# An antibody Fv against a Veg family protein

The binder covers a surface made of a partly hydrophobic helical patch, neighboring strands and the C-terminal tail. This surface belongs to a Veg family protein from Pumilibacteraceae, and the sequence used may be just one domain of it.

Target sequence: MRKCAKSIDEVKDYVRNLVGSPLKISVNKGRKKIIRYSGSVLAVYPQVFTLKIADNKNLELLSCSYSDIICGDIKLSEATAR

Starting design: VH: QVQLVESGPALVKPTQTLTLTCSFSGFGLFGNNVNISWIRQPPGKALEWLALIESDDDKYYSSSLKTRLTISKDTSKSQVVLTMTNMDPVDTATYYCARVRNLSDKGSIIFDLWGRGTLVTVSS VL: QPVLTQPPSASGTPGQRVTISCSGSSSNIGGNYVSWYQQVPGTAPKLLIYGNNKRPSGVPDRFSGSKSATSASLAISGLQSEDEADYYCAAHDDSLGGDFVFGGGTKLTVL

Predicted structure:
């Protein structure tokens, strides 16, 4: 869909602009269950991007699609305080 | 294209509460994901950081002014609002809102986009 | 009294190199990144340097920053008349709950 492709390019630029910044990461697991992590963008690829998770010993890497951002299943927020 | 615009009263009387609005536009799909801070500057004096609100609604205040400040956002209007209670003539300043980034591996902020500022005079 | 101390003024002639100092402590510059802001009279501040020594896009490479121990320095080489402005250093200060603080500012005059 033409609008979806345009939105994906905007999401890709948004994620690329966050590379190197510490993030608060919210993942919607369904049933109104939100799990929060701390981390950063590790790598940006044409179809996916990866998050490095800093505060979970059982999950060090999360692979995400850009549509996860569009649909709101993953939300990224720059962390500003120590 | 992208911009921040401060609005509020030009004149406030001592003891009144000041309300300032920062309107942001031109950010595209992710306008509500920006972090916003307020900074003030008395005429001829240095910049002073006041408050910061993150896109996830976490809030931070200057330790010396925290009892007088409230920062909030209205995502439906793309606005951030600052209130400051019990205004005094020493609070006369230009008030700026600015976009906050953290481009470091630590919790360290910078202000990479500023509004033009709005002068608030506190006088009887 | 600002937490970060800058000389109130500095001057130079076109083409010269000028430095502006910023003195802090272990609770601010010693442990935290320094940024610098330029404010042309009558305008809003503009980010000039971040992360101690990095330039955002659009800032000429004649502007450079450095940090040593608890002090930071902004250097302007090839001074131009449009560099006449106020310059502020800034950093977090851990001793006040992590407040963000600005230096007192330096007025640079180009002679």
């Amino acid at each position: 869909m033409r609008k979806c492709a345009k939105s994906i390019d905007e999401v890709k630029d948004y994620v690329r602009n966050l590379v190197g910044s510490p993030l608060k990461i919210s993942v919607n697991k369904g049933r109104k269950k939100i799990i929060r992590y701390s981390g950063s963008v590790l790598a940006v690829y044409p179809q996916v991007f990866t998050l490095k998770i800093a505060d979970n010993k059982n999950l060090e890497l999360l692979s995400c699609s850009y549509s996860d951002i569009i649909c709101g299943d993953i939300k990224l927020s720059e962390a500003t305080a120590r | 294209q992208v911009q921040l615009v401060e609005s509020g009263p030009a004149l406030v009387k001592p003891t009144q509460t000041l309300t300032l609005t920062c309107s942001f536009s031109g950010f595209g799909l992710f306008g509500n994901n920006v972090n916003i801070s307020w900074i003030r500057q008395p005429p001829g004096k240095a910049l002073e950081w006041l408050a910061l609100i993150e896109s996830d609604d976490d809030k931070y205040y200057s330790s010396s002014l925290k009892t007088r400040l409230t920062i909030s956002k209205d995502t439906s209007k793309s606005q951030v609002v600052l209130t400051m209670t019990n205004m005094d003539p020493v609070d006369t300043a230009t008030y700026y809102c600015a976009r906050v980034r953290n481009l470091s591996d630590k919790g360290s902020i910078i202000f990479d986009l500023w509004g033009r500022g709005t002068l608030v005079t506190v006088s009887s | 009294q600002p937490v970060l101390t800058q000389p109130p003024s500095a001057s130079g002639t076109p083409g010269q190199r000028v430095t502006i100092s910023c003195s802090g402590s272990s609770s601010n510059i010693g442990g935290n990144y320094v940024s610098w802001y330029q404010q042309v009279p009558g305008t809003a501040p503009k980010l000039l340097i971040y992360g101690n020594n990095k330039r955002p896009s659009g800032v000429p490479d004649r502007f450079s920053g450095s940090k040593s121990a608890t002090s930071a320095s902004l250097a302007i080489s090839g001074l131009q008349s449009e560099d006449e402005a106020d310059y502020y250093c800034a950093a977090h200060d851990d001793s006040l709950g992590g407040d963000f603080v600005f230096g007192g500012g330096t007025k640079l005059t180009v002679l």

All structures and outcomes here are model predictions, so experiments might show different effects on binding. Residues are numbered sequentially along each chain. Binder residues are marked VH or VL, and all others belong to the target. Each design is built on and compared with the incumbent, the best design so far.

## The tail and the rim of the interface

What happens on changing VH leucine 52 to threonine, VH glutamate 54 to serine and VH isoleucine 109 to valine? The combination is expected to reduce affinity sharply. All three original residues pack against Thr80, and VH Glu54 also hydrogen-bonds to it and forms a salt bridge with Lys24. The new design has no reliable binding pose. Shorter side chains may leave the tail unsupported, but their effects cannot be separated here.

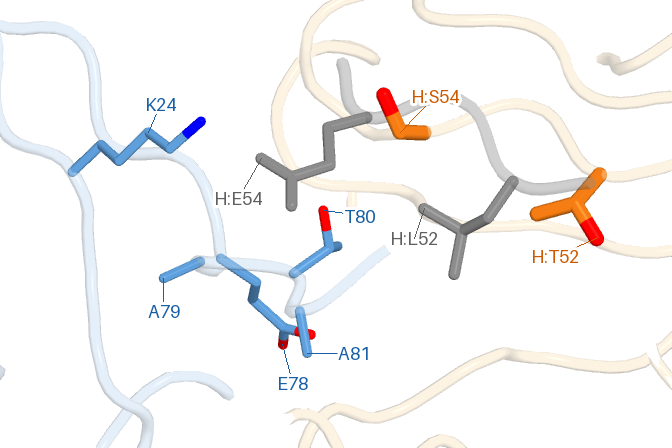
VH glutamate 54 to serine and leucine 52 to threonine near Lys24 and Thr80, with old side chains gray, new ones orange and target residues blue. Only one of the repeated predictions is pictured each time, with dashes for its possible hydrogen bonds; a bond that most other predictions lack is treated as absent in the text.

How does VH leucine 29 to proline fare? On its own, it is expected to hurt badly. This CDR-H1 leucine rests against Ser7 and Glu10, while the proline design cannot be placed with confidence. Proline restricts the backbone, but the contacts do not establish whether that matters here.

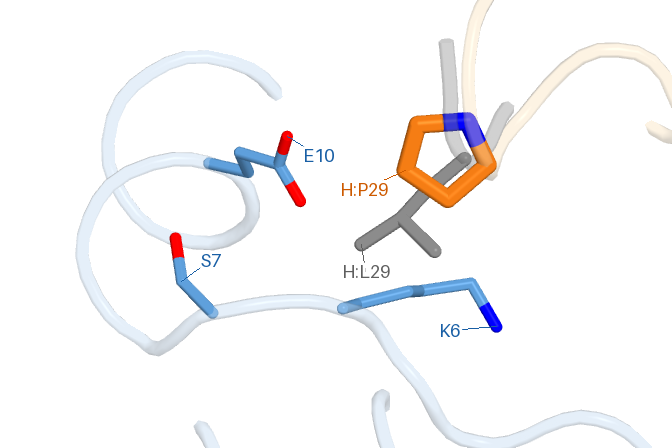
VH leucine 29 to proline beside Lys6, Ser7 and Glu10.

What about VL proline 56 to arginine, in CDR-L2? A large drop in affinity is predicted. The proline makes no lasting contact with the target, yet the modelled complex becomes uncertain when it is replaced. The contacts offer no explanation.

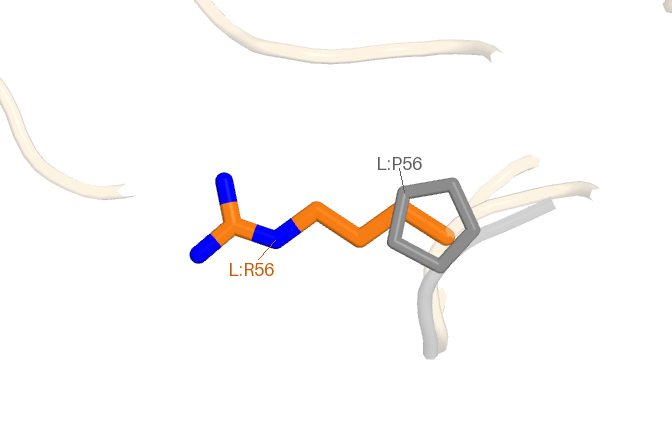
VL proline 56 to arginine, overlaid on the incumbent's pose, with no target residue close enough to draw.

What does VL asparagine 32 to tyrosine do? It is expected to reduce affinity greatly. The CDR-L1 asparagine hydrogen-bonds to Arg82, the target's last residue, and no dependable pose emerges with tyrosine. A large ring may be unable to reproduce a bond made by a short amide.

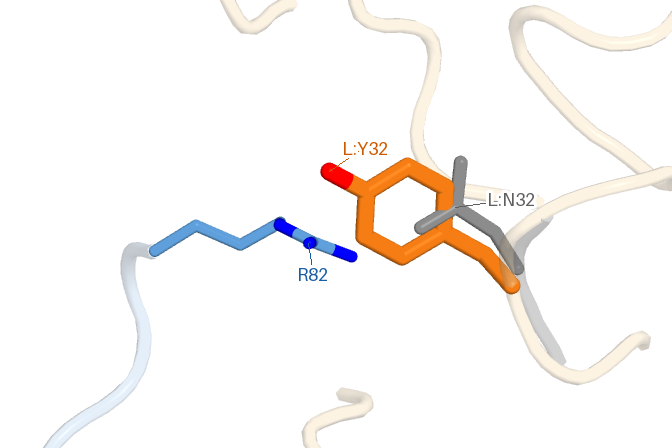
VL asparagine 32 to tyrosine near Arg82, overlaid on the incumbent's pose.

## CDR-H3 and the helical patch

What follows from VH phenylalanine 30 to glycine, VH asparagine 102 to isoleucine and VH isoleucine 109 to leucine? Together they are expected to hurt severely. In the incumbent, VH Phe30 packs against Val11, Tyr14 and Ile69, and VH Ile109 against Thr80. VH Asn102 lies on Pro22, bonds through its backbone to Ser21 and Glu78, and hydrogen-bonds to the Ala79 backbone. The new pose is unresolved, and losing either the ring or the amide could contribute.

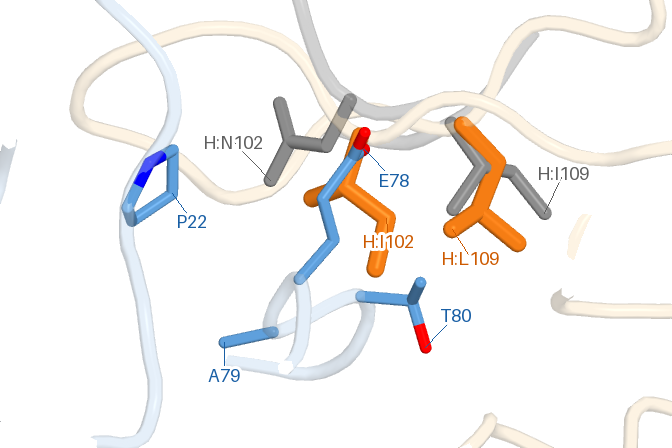
VH asparagine 102 to isoleucine and isoleucine 109 to leucine near Pro22 and Glu78 to Thr80, overlaid on the incumbent's pose.

How do VH lysine 106 to arginine, VH isoleucine 109 to glycine and VL glycine 31 to aspartate work together? Predicted affinity falls steeply, and the binding arrangement becomes unclear. VH Lys106 only grazes Pro22 and Arg82, and VL Gly31 has no consistent contact. Removing the VH side chain that supports Thr80 is a plausible cause, though it is not tested alone.

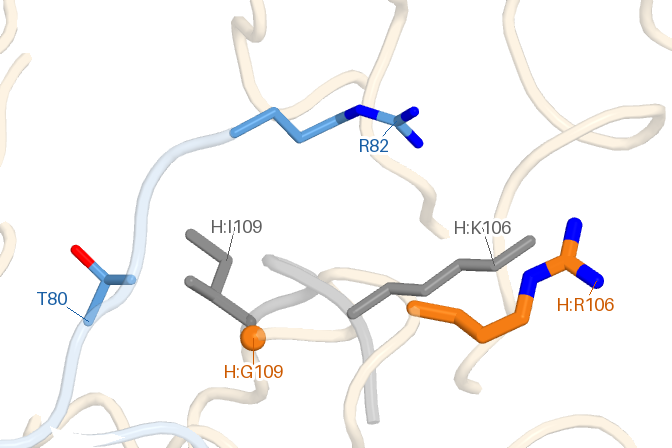
VH lysine 106 to arginine and isoleucine 109 to glycine near Thr80 and Arg82, overlaid on the incumbent's pose.

What is the effect of VH glycine 107 to arginine? It is expected to leave affinity about the same, so the incumbent stays. Glycine merely brushes the tail, whereas arginine packs along Ala79, Ala81 and Arg82 and hydrogen-bonds to the Ala81 backbone. Thr80 gains a hydrogen bond from VH Asn35 and packing from VH Asn102, but loses VH Leu52. That loss, or a new positive charge beside Arg82, may offset the gains.

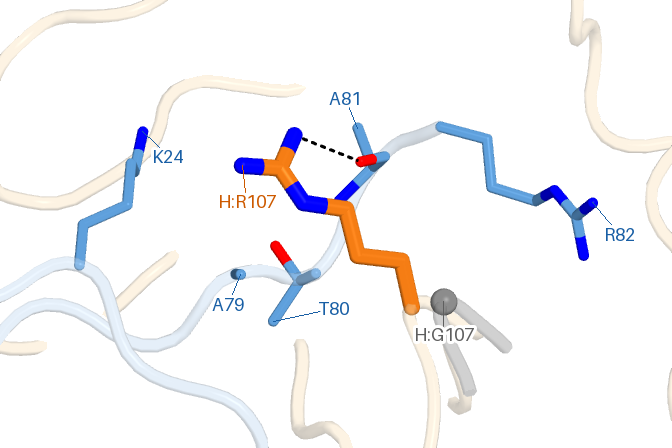
VH glycine 107 to arginine beside the target's Ala79 to Arg82.

How does the helical patch respond to VH phenylalanine 30 to glutamate? The replacement is expected to reduce affinity drastically. The ring sits against Val11, Tyr14 and Ile69, and no convincing complex is modelled without it. Glutamate would bring a negative charge to a largely hydrophobic spot close to Glu10. With the earlier glycine design, this suggests a need for nonpolar bulk.

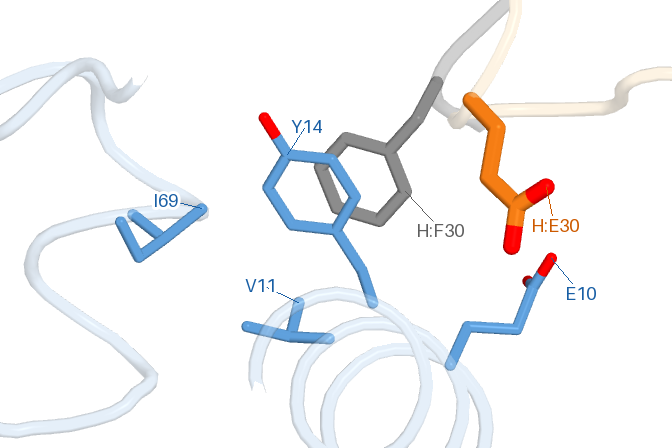
VH phenylalanine 30 to glutamate near Glu10, Val11, Tyr14 and Ile69, overlaid on the incumbent's pose.

What comes of VH asparagine 102 to arginine, VH serine 108 to threonine and VL asparagine 32 to arginine? The set is expected to hurt greatly, and its pose is unreliable. VH Ser108 has no regular partner, but the asparagines hydrogen-bond to the Ala79 backbone and to Arg82, respectively. Long side chains may fit these sites poorly, and VL Arg32 could repel Arg82. No single replacement can be blamed.

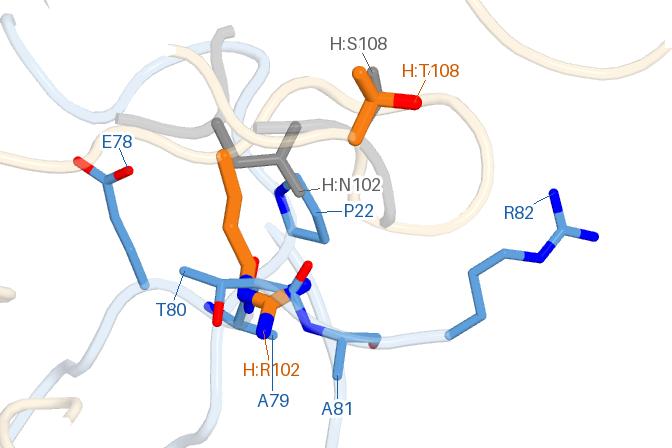
VH asparagine 102 to arginine and serine 108 to threonine near Pro22 and Glu78 to Arg82, overlaid on the incumbent's pose.

What about VH tyrosine 60 to serine, VH aspartate 105 to leucine and VH glycine 107 to tyrosine? Much weaker binding is predicted, with no settled pose. VH Tyr60 covers Ala81, VH Asp105 holds no contact, and VH Gly107 skims the tail. Lost aromatic packing or a changed CDR-H3 shape might be responsible. Bulk at VH 107 is not a sufficient explanation, since arginine is tolerated there.

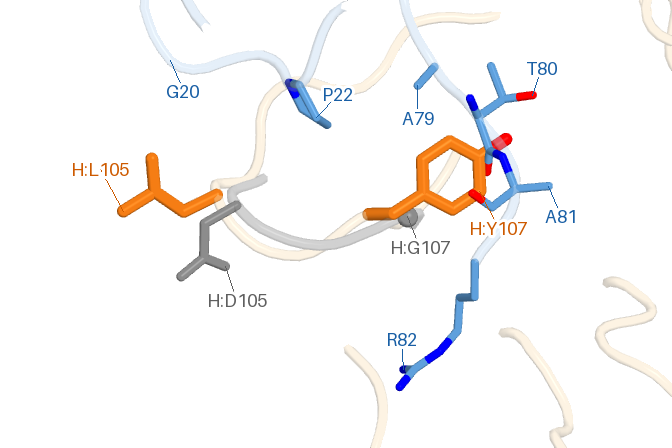
VH aspartate 105 to leucine and glycine 107 to tyrosine near Gly20, Pro22 and Ala79 to Arg82, overlaid on the incumbent's pose.

Where does VH valine 100 to serine lead? It is expected to reduce affinity substantially. The valine touches Glu78 and Thr80 only lightly, so direct contacts hardly account for the loss of a trustworthy pose. Its branched, nonpolar side chain may help brace the base of CDR-H3.

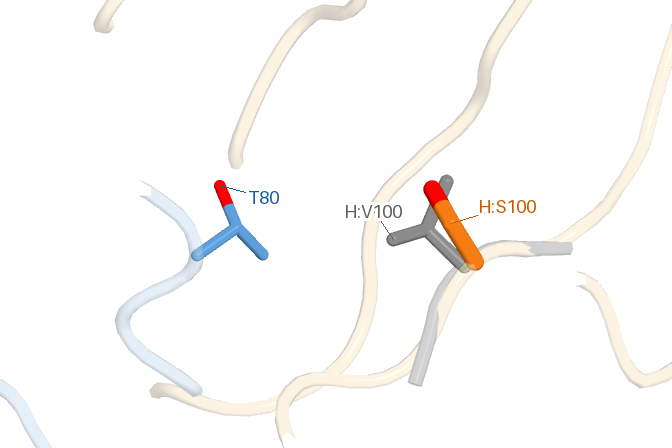
VH valine 100 to serine near Thr80, overlaid on the incumbent's pose.

## CDR-H1 and the loops around the strand and tail

What happens when VH leucine 29 to proline, VH glycine 31 to isoleucine and VL proline 56 to arginine are combined? They are expected to enhance affinity greatly, and this design becomes the incumbent. VH Pro29 packs against Lys6 and Glu10, where leucine met Ser7 and Glu10. Neither VH 31 nor VL 56 engages the target steadily, before or after, so the contacts explain little.

The VH 29 and VL 56 replacements each hurt alone, which shows how much context matters in these predictions. VH Ile31 may reshape CDR-H1 in a way that suits the proline, but it is never tested separately and cannot take the credit.

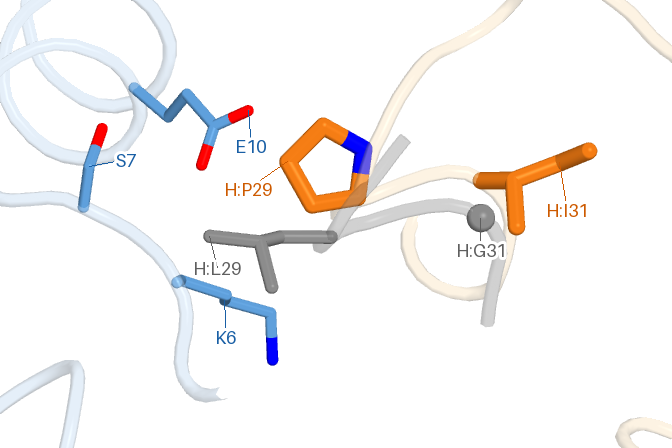
VH leucine 29 to proline and glycine 31 to isoleucine near Lys6, Ser7 and Glu10.

How does VH serine 55 to leucine compare with this incumbent? It is expected to hurt considerably. The serine hydrogen-bonds to Ser77 on the target's strand, and the leucine design has no well-defined pose. Leucine lacks the hydroxyl and may also crowd this polar site.

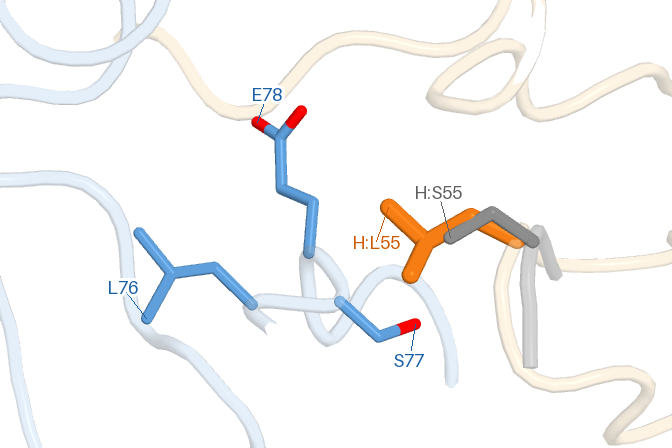
VH serine 55 to leucine beside Leu76, Ser77 and Glu78, overlaid on the incumbent's pose.

What is the result of VH asparagine 102 to leucine? A major loss of affinity is expected. The asparagine packs between Pro22 and Glu78, with backbone bonds to Ser21 and Glu78 and a hydrogen bond to the Ala79 backbone. Leucine is similar in size, yet yields no credible pose. The polar amide therefore seems important, which also fits the designs carrying isoleucine or arginine here.

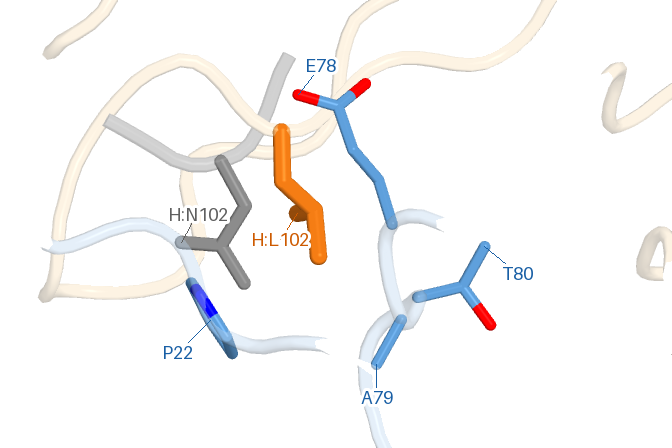
VH asparagine 102 to leucine among Pro22, Glu78, Ala79 and Thr80.

What do VH isoleucine 36 to valine, VH glutamate 54 to aspartate and VL histidine 92 to tryptophan do together? They are expected to reduce affinity heavily, leaving the pose in doubt. VH Ile36 has no stable target contact, and VL His92 leans on Arg82. VH Glu54 pairs with Lys24 while bonding to the Thr80 side chain and the Thr80 and Ala81 backbone. Aspartate keeps the charge but may lack the reach, or tryptophan may crowd Arg82.

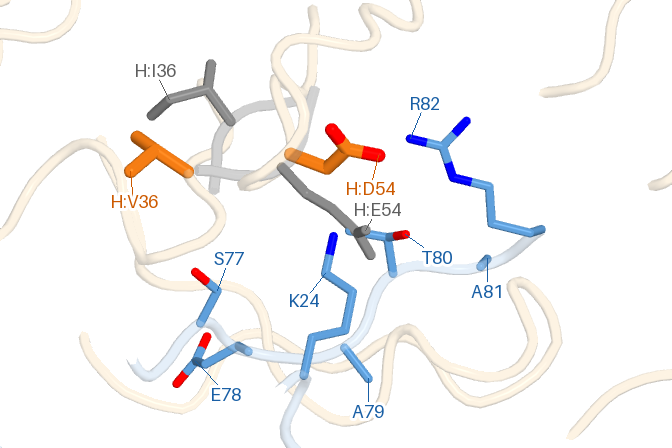
VH glutamate 54 to aspartate and isoleucine 36 to valine, with Lys24 and Ser77 to Arg82 drawn.

How does VH isoleucine 109 to valine fare by itself? It is expected to help, and this design becomes the incumbent. Isoleucine packs on Thr80 and Ala81, while valine keeps Thr80 and VH Leu52 picks up Ala81. The smaller branched side chain may let the tail settle more comfortably. Its earlier poor showing may reflect the accompanying VH 52 and 54 replacements or the different background.

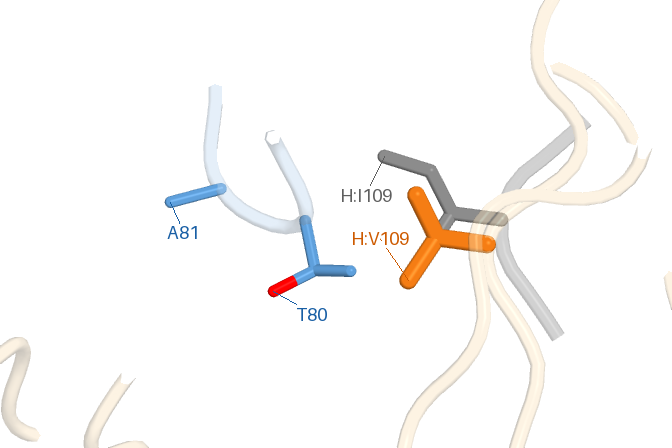
VH isoleucine 109 to valine beside Thr80 and Ala81.

## What the target wants from a binder

The best design overall carries VH Pro29, VH Ile31, VH Val109 and VL Arg56. It has a confidently modelled interface and is expected to bind far better than the start.

Final design: VH: QVQLVESGPALVKPTQTLTLTCSFSGFGPFINNVNISWIRQPPGKALEWLALIESDDDKYYSSSLKTRLTISKDTSKSQVVLTMTNMDPVDTATYYCARVRNLSDKGSVIFDLWGRGTLVTVSS VL: QPVLTQPPSASGTPGQRVTISCSGSSSNIGGNYVSWYQQVPGTAPKLLIYGNNKRRSGVPDRFSGSKSATSASLAISGLQSEDEADYYCAAHDDSLGGDFVFGGGTKLTVL

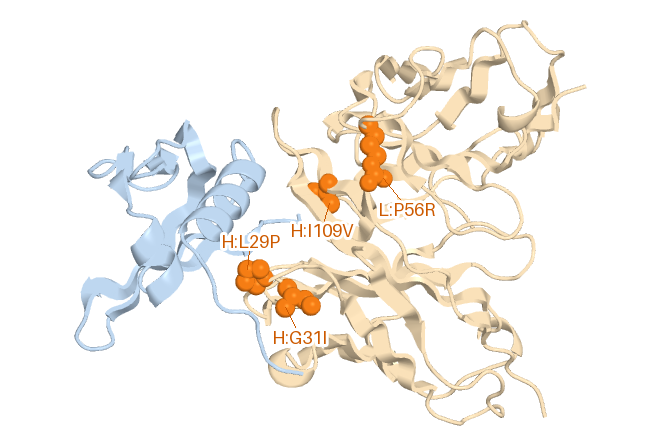
The final complex, with the target pale blue, the binder pale orange and side chains that differ from the start as orange spheres.

At the helical patch, the predictions favor a large hydrophobic group, VH Phe30, against Val11, Tyr14 and Ile69, with VH Asn33 bonding to Tyr14. They favor VH Pro29 only in combination with VH Ile31 and VL Arg56.

Along the strands, they favor polar residues of the right length. VH Glu54, Asp56 and Asp58 meet Lys24, VH Ser55 bonds to Ser77, VH Arg101 pairs with Glu78, and VH Asn102 links the Ser21 loop to the start of the tail.

The tail appears to prefer compact nonpolar support from VH Leu52, Val100 and Val109 around Thr80, with VH Tyr60 over Ala81. Its terminal Arg82 is met by VL Asn32, His92 and Asp94.

The predictions argue against charge at VH 30, serine at VH 100, and bulky or nonpolar substitutes for the hydrogen-bonding residues at VH 55, VH 102 and VL 32. Extra contacts alone, as at VH 107, do not guarantee higher predicted affinity.